# A minibinder on the helical face of a DUF3489 protein

The binder covers a patch of helices and adjoining loops on a DUF3489 domain-containing protein from Sphingomonadaceae. Small side chains, a tryptophan and a histidine form the middle of this surface, with lysine and arginine around the edges. All structures and binding outcomes here are computer predictions, not laboratory measurements.

Target sequence: MNKTTSTKSRGGKPRGSVPQSESATRSHASNITTAKPSKQAKIVAMLVSEAGATLPVLVEATGWQSHTVRASLTGLRKRGYAITSDKVDGVRTYRAVAPE

Starting binder, 67 residues: NEENEPGPNTPEAQQLRQFARDYVEDAVENGTLSEVRREIEDMRGEKNPDQRAFYYAMRRHYRRAVQ

Modelled complex:
């Protein structure tokens, strides 16, 4: 009985590590949304939507504590975002408008 | 960036340190450093490595602001 299967070939395929912008022109907006956004970028995306987001939702989406999420909103304000909130039926919802 | 801040050097930790700087600077401009102090006290004992980076940066900037 011969066992010759003691090897594991985890050959990684060659990665297409190519520049994704530049004179590849005419790429319209086809790959704009494929980036891996940071957690703050996720917050921005949630807050600029019409629904906005509550603080618990932002906490869950980021895994940050509430003080950290609030500090992230302060950072957005300093960069020109208009951060607003309103309280409806005891629930506070945050929204943002991106700077021009 | 001095790179003498404790904690991990991940992109997330760096972002949290920036949030802390922004938050304290805002509190200096608005005269609300007492609220920052309270929040720092509420974070004492944080164990998550990235959240600890936020805590230390908050404490560092706060201490510089009150010197």
């Amino acid at each position: 009985m011969n066992k010759t299967t003691s090897t594991k070939s985890r050959g990684g395929k060659p990665r297409g590590s190519v520049p994704q912008s530049e004179s590849a022109t005419r790429s319209h907006a086809s790959n704009i949304t494929t980036a891996k956004p940071s957690k703050q970028a996720k917050i921005v995306a949630m807050l600029v939507s019409e629904a906005g987001a509550t603080l618990p939702v932002l906490v869950e989406a980021t895994g940050w504590q509430s003080h950290t999420v609030r500090a992230s909103l302060t950072g957005l304000r300093k960069r020109g975002y208009a951060i607003t909130s309103d309280k409806v039926d005891g629930v506070r919802t945050y929204r943002a408008v991106a700077p021009e | 960036n001095e790179e003498n801040e404790p904690g991990p050097n991940t992109p997330e930790a760096q972002q949290l340190r920036q949030f802390a700087r922004d938050y304290v600077e805002d509190a200096v401009e608005n005269g609300t450093l007492s609220e920052v102090r309270r929040e720092i006290e509420d974070m004492r004992g944080e164990k998550n490595p990235d959240q600890r980076a936020f805590y230390y940066a908050m404490r560092r900037h706060y201490r510089r602001a009150v010197q």

Substitutions are always in the binder, and each round is compared with the best design so far.

## Round 1: Phe19 to Ile and Glu39 to Leu

What happens when helices 1 and 2 each receive a branched hydrophobic residue?

Result: The modelled interaction gets stronger, and both substitutions are kept. Like phenylalanine, Ile19 rests against the target's Gln40, Trp64, Ala71 and Ser72. Binder position 39 trades a salt bridge with target Arg70 for packing against His67, while binder Gln15 gains hydrogen bonds to target Ser38 and the backbone of Lys39 and Gln40. The fit may be closer, but neither substitution can be credited alone.

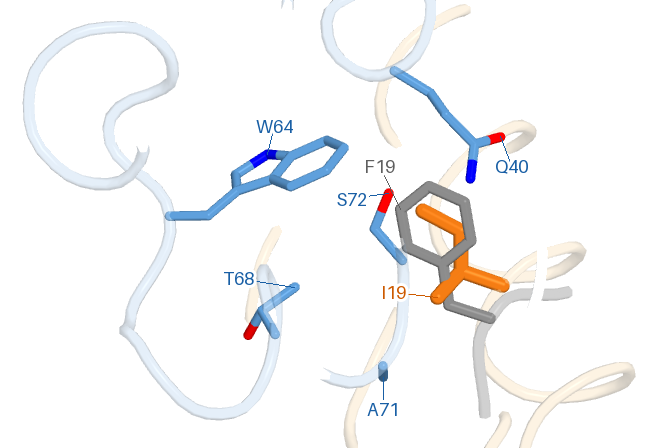
Phe19 to Ile beside target Gln40, Trp64, Thr68, Ala71 and Ser72, with the old side chain gray, the new one orange and target residues blue. Dashes in these pictures mark polar contacts in a single prediction; the discussion ignores those that don't recur across predictions.

## Round 2: Phe54 to Leu

How does leucine compare with an aromatic ring in helix 3?

Result: The prediction is about level, so Phe54 stays. Phenylalanine touches target Thr68 and Ala71, whereas leucine reaches only Thr68. A smaller hydrophobic group apparently suffices.

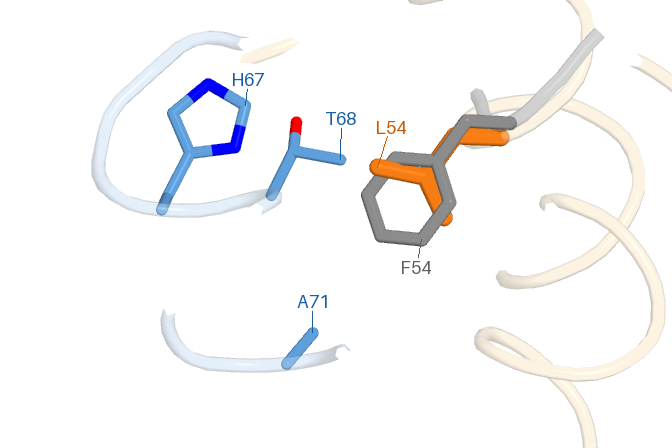
Phe54 to Leu near target His67, Thr68 and Ala71.

## Round 3: Gln51 to Glu

What does exchanging an amide for a carboxylate do in helix 3?

Result: This design comes out ahead in the prediction, and Glu51 is carried forward. Glutamine lies against target Trp64 and Thr68, hydrogen bonding to the latter. Glutamate keeps the Thr68 contacts, shifts from Trp64 to Gln65 and bonds to the Gln65 backbone. Its carboxylate, a good hydrogen bond acceptor, probably suits that backbone's NH group.

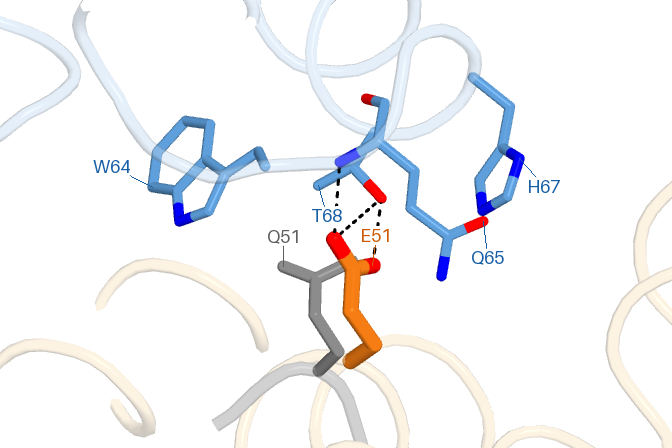
Gln51 to Glu beside target Trp64, Gln65, His67 and Thr68.

## Round 4: Gln18 to Met

What follows when this polar helix 1 residue becomes hydrophobic?

Result: The predicted effect is negligible, and Gln18 remains. Glutamine only grazes target Arg79, and methionine merely brushes Arg79 and Gln40, probably too lightly to matter. Binder Glu51 also stops packing against target Thr68.

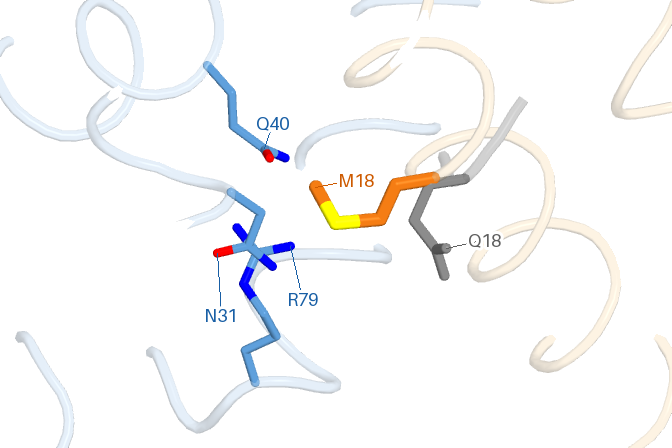
Gln18 to Met with target Asn31, Gln40 and Arg79.

## Round 5: Phe54 to Tyr

What difference does a hydroxyl on this ring make?

Result: The modelled interaction gets much weaker, so tyrosine is dropped. Both rings touch target Thr68 and Ala71, leaving the loss unexplained by contacts. The hydroxyl may lack room or a hydrogen bonding partner.

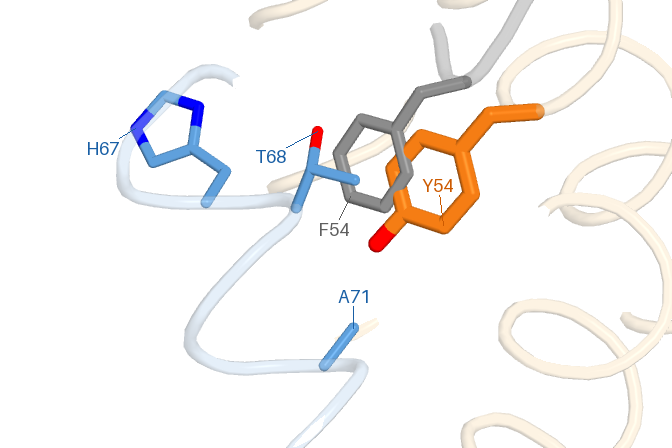
Phe54 to Tyr near target His67, Thr68 and Ala71.

## Round 6: Leu39 to Phe

How does an aromatic residue fare at this helix 2 position?

Result: It falls far behind in the prediction, and Leu39 is retained. Either side chain meets target His67, so the contacts offer no explanation. A larger, rigid ring may be harder to accommodate.

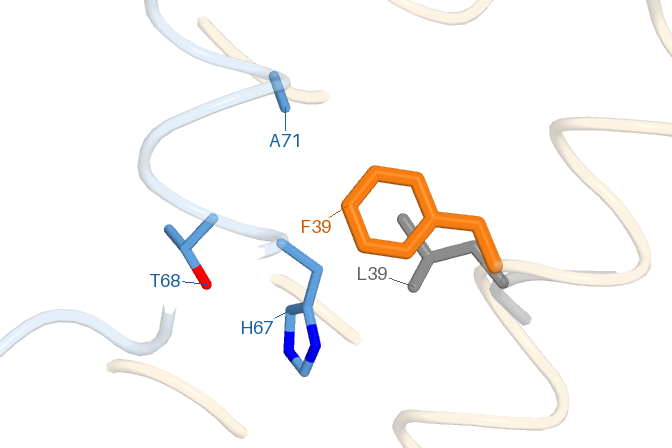
Leu39 to Phe beside target His67, Thr68 and Ala71.

## Round 7: Asn48 to Asp

What comes of a negative charge in the loop before helix 3?

Result: Predicted binding is essentially unchanged, and Asn48 stays. Neither residue has a lasting contact with the target, which fits the outcome. Binder Glu51 loses its packing against target Thr68 at no apparent cost.

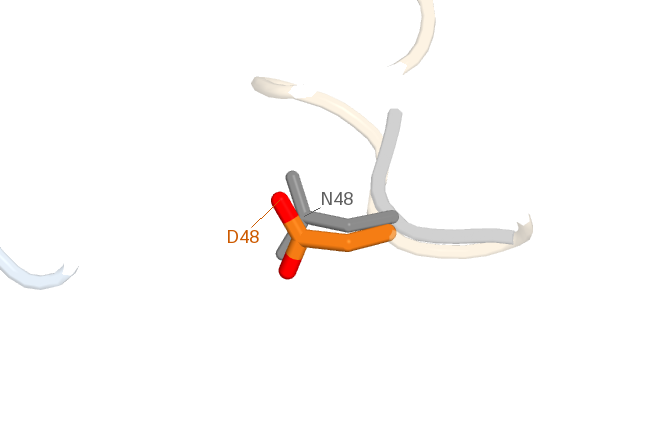
Asn48 to Asp, with no target residue close enough to draw.

## Round 8: Asp50 to Ala

What happens when an acidic side chain in helix 3 is trimmed?

Result: The substitution is expected to help, and Ala50 joins the best design so far. Neither residue consistently touches the target, so contacts do not explain the gain. Removing a negative charge beside the binder's Glu51 might act indirectly.

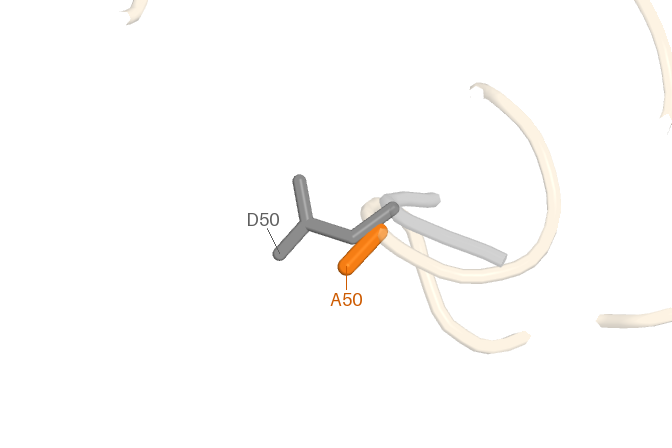
Asp50 to Ala, with no target residue near enough to show.

## Round 9: Met43 to Ala

What does shortening this helix 2 side chain do?

Result: The predicted effect is negative, so Met43 is kept. Methionine leans on target His67, which alanine cannot reach, and that lost packing plausibly explains the decline. Binder Tyr23 and Asp26 gain contact with target Thr74 and Lys78 respectively, while binder Asp22 and Glu25 lose their salt bridges.

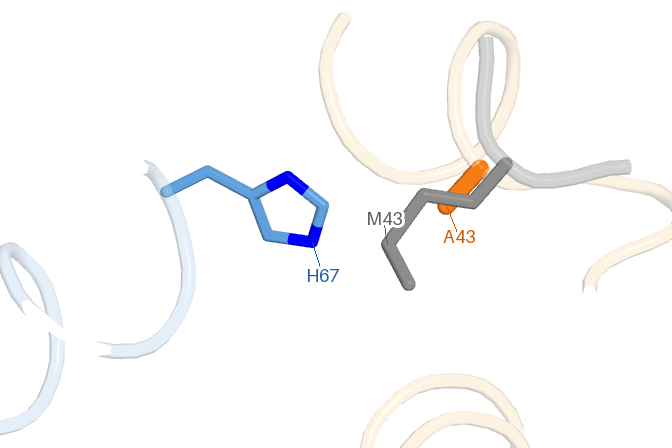
Met43 to Ala opposite target His67.

## Round 10: Phe54 to Trp

How does a double ring fare in helix 3?

Result: The modelled interaction weakens sharply, and Phe54 stays. Tryptophan adds target His67 to the existing contacts with Thr68 and Ala71. With leucine tolerated and tyrosine penalized, the position seems to accept nothing larger or more polar than phenylalanine.

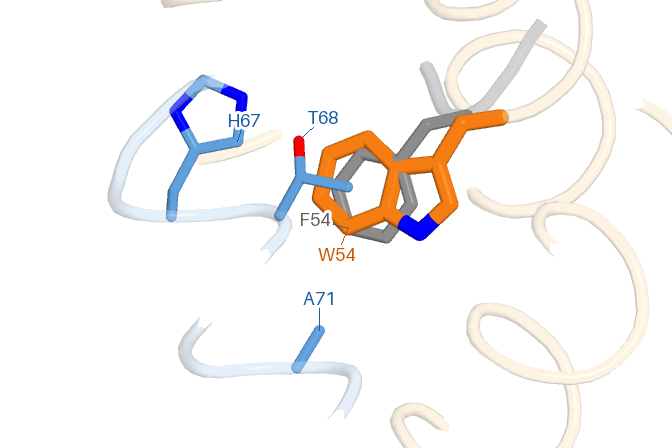
Phe54 to Trp near target His67, Thr68 and Ala71.

## Round 11: Gln15 to Phe

What if a ring replaces this helix 1 amide?

Result: It is expected to hurt considerably and is not adopted. Phenylalanine still lies against target Gln40 and Trp64, but cannot make glutamine's hydrogen bonds to Ser38 and the backbone of Lys39 and Gln40, probably the main cost. Binder Ile19 also leaves target Trp64, and the salt bridges of binder Asp22 and Glu25 disappear, although binder Tyr23 gains target Thr74.

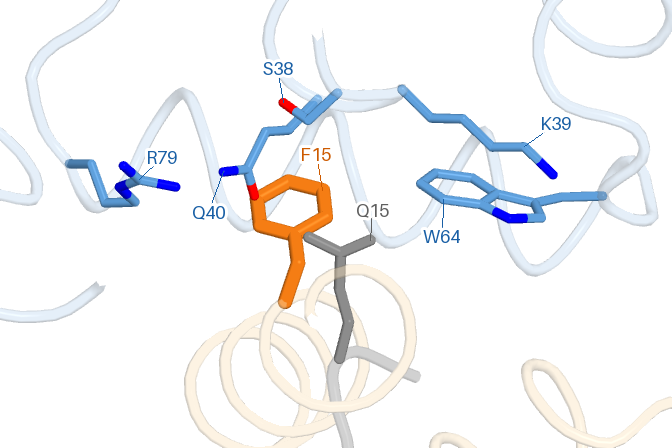
Gln15 to Phe with target Ser38, Lys39, Gln40, Trp64 and Arg79.

## Round 12: Leu16 to Phe and Leu39 to Ala

What follows from enlarging a helix 1 leucine while shrinking one in helix 2?

Result: The pair comes out far behind in the prediction and is discarded. The leucines pack against target Trp64 and His67 respectively, but the variant cannot be placed reliably. Crowding at binder position 16, a gap at 39, or both could be responsible.

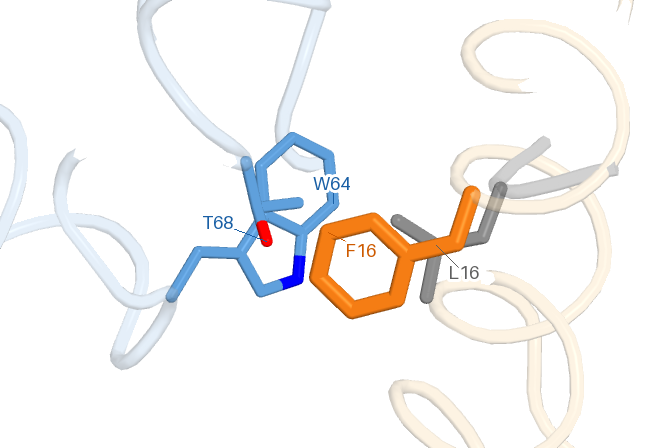
Leu16 to Phe near target Trp64 and Thr68, with the variant laid onto the earlier design's pose.

## Round 13: Asp26 to Lys

What does a charge reversal late in helix 1 do?

Result: The predicted effect is strongly negative, so Asp26 remains. Aspartate sits against target Thr74, whereas the lysine variant has no dependable binding arrangement. Repulsion from the target's nearby Arg77 and Lys78 is a plausible cause.

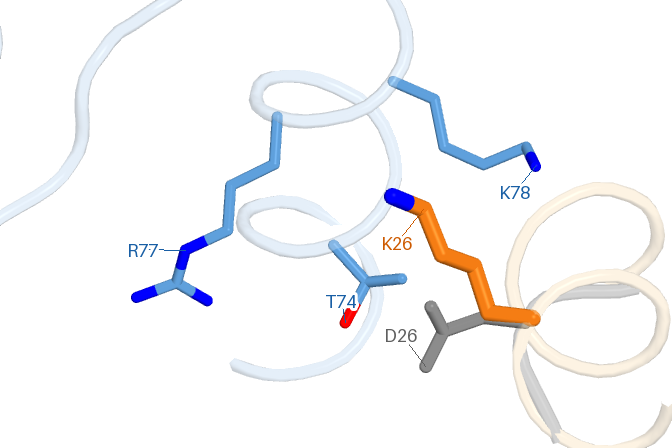
Asp26 to Lys, overlaid on the earlier design's pose, near target Thr74, Arg77 and Lys78.

## Round 14: Gln15 to Arg and Asp22 to Asn

How does helix 1 fare with a more positive net charge?

Result: The modelled interaction gets far weaker, and neither substitution is kept. Gln15 supplies hydrogen bonds around target Lys39, while Asp22 pairs with target Arg79. The variant's placement is uncertain. Arginine may fit poorly beside the target's lysine, but the two effects cannot be separated.

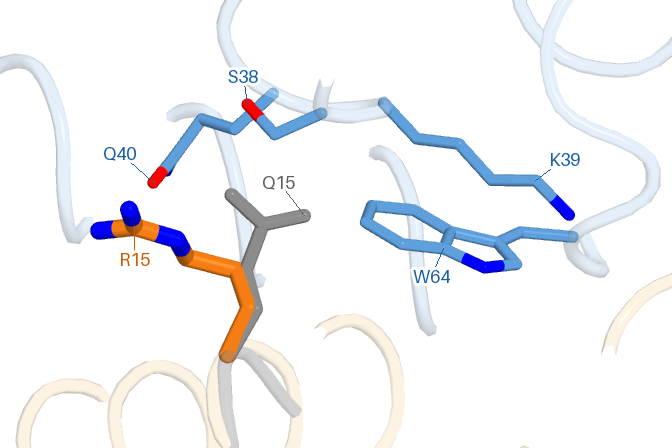
Gln15 to Arg, superimposed on the earlier design's pose, beside target Ser38, Lys39, Gln40 and Trp64.

## Round 15: Leu16 to Ile

What does moving the branch point of this helix 1 side chain change?

Result: The designs are roughly tied in the prediction, and Leu16 stays. Both isomers contact target Trp64, suggesting that either supplies enough hydrophobic surface. Binder Glu51 gains a hydrogen bond to target His67, and binder Phe54 shifts from Thr68 to His67.

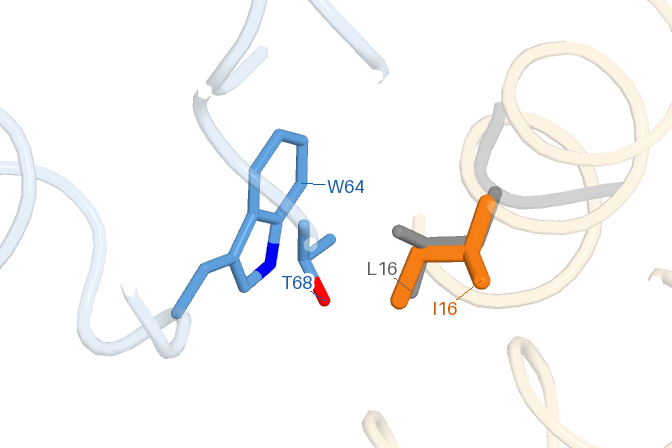
Leu16 to Ile beside target Trp64 and Thr68.

## Round 16: Gln18 to Tyr and Glu46 to Phe

What happens with new aromatic rings in helix 1 and the loop after helix 2?

Result: Together they are expected to hurt greatly, and both are set aside. Tyr18 loses glutamine's faint contact with target Arg79, Phe46 replaces a hydrogen bond to target Gln65 with packing, and binder Tyr23 gains target Thr74. The missing bond may matter, though neither substitution is tested alone.

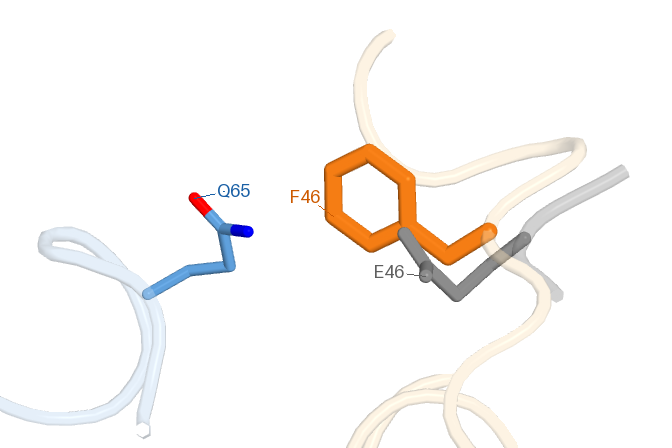
Glu46 to Phe beside target Gln65.

## Round 17: Glu12 to Lys

What does a charge reversal early in helix 1 do?

Result: The design lands far behind in the prediction, so Glu12 is retained. Glutamate forms a salt bridge with target Lys39 and a hydrogen bond to Trp64. With lysine, no trustworthy complex emerges, possibly because like charges now face each other.

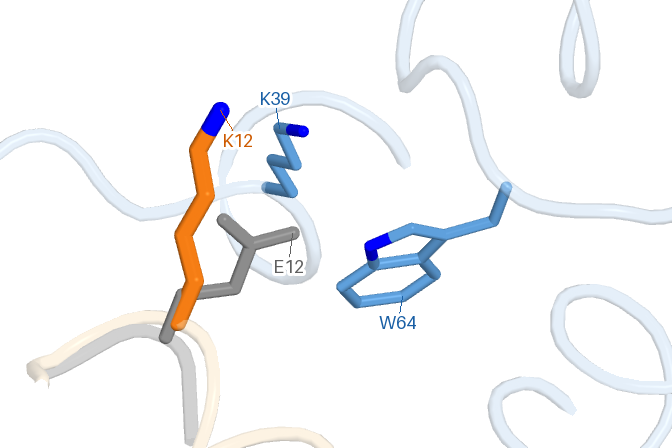
Glu12 to Lys near target Lys39 and Trp64, with the variant placed on the earlier design's pose.

## Round 18: Asp22 to Ala

What comes of removing this carboxylate from helix 1?

Result: The modelled interaction holds about steady, and Asp22 stays. Aspartate packs against target Gly75 and Lys78 and pairs with Arg79, while alanine only skims the first two. Binder Glu25 also loses its salt bridge to Lys78. These bridges appear dispensable, which points toward Arg15 in round 14 without proving it responsible.

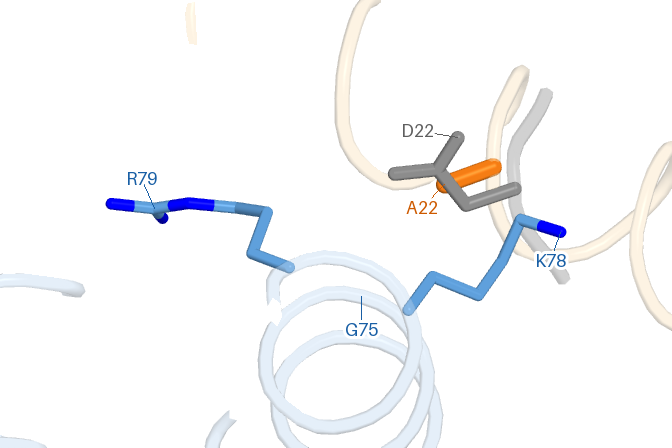
Asp22 to Ala beside target Gly75, Lys78 and Arg79.

## The resulting design

The overall best design comes from round 8 and carries Ile19, Leu39, Ala50 and Glu51. It comes out far ahead of the start in the prediction, with a confidently modelled interface.

Final binder: NEENEPGPNTPEAQQLRQIARDYVEDAVENGTLSEVRRLIEDMRGEKNPAERAFYYAMRRHYRRAVQ

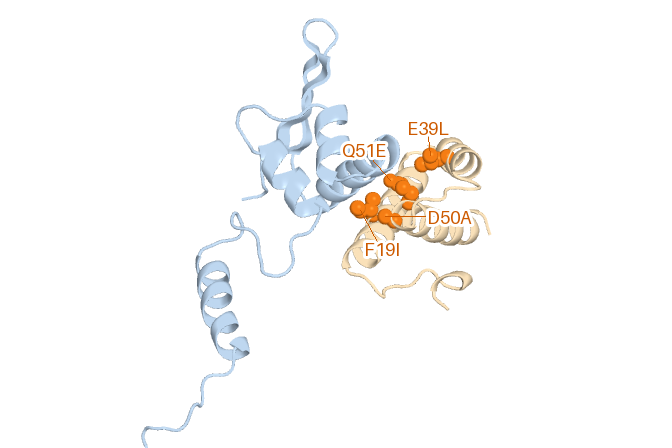
The final complex, with the target pale blue, the binder pale orange and side chains that differ from the start as orange spheres.

## What this target wants

The predictions favor moderately sized hydrophobic residues in the middle of the interface. Leucine or isoleucine at binder position 16 and Ile19 cover target Trp64, binder Leu39 and Met43 meet target His67, and phenylalanine or leucine at 54 rests on target Thr68.

Around this core, they favor specific polar partners: binder Glu12 for target Lys39, binder Gln15 for target Ser38 and the adjoining backbone, and binder Glu51 for target Gln65 and Thr68. Binder Asp26 is worth keeping, as Glu46 may be. Alanine is preferred to aspartate at 50, while positions 18, 22 and 48 tolerate the single substitutions tried.

The predictions argue against lysine at binder positions 12 and 26, phenylalanine at 15 and 39, alanine at 43, and tyrosine or tryptophan at 54.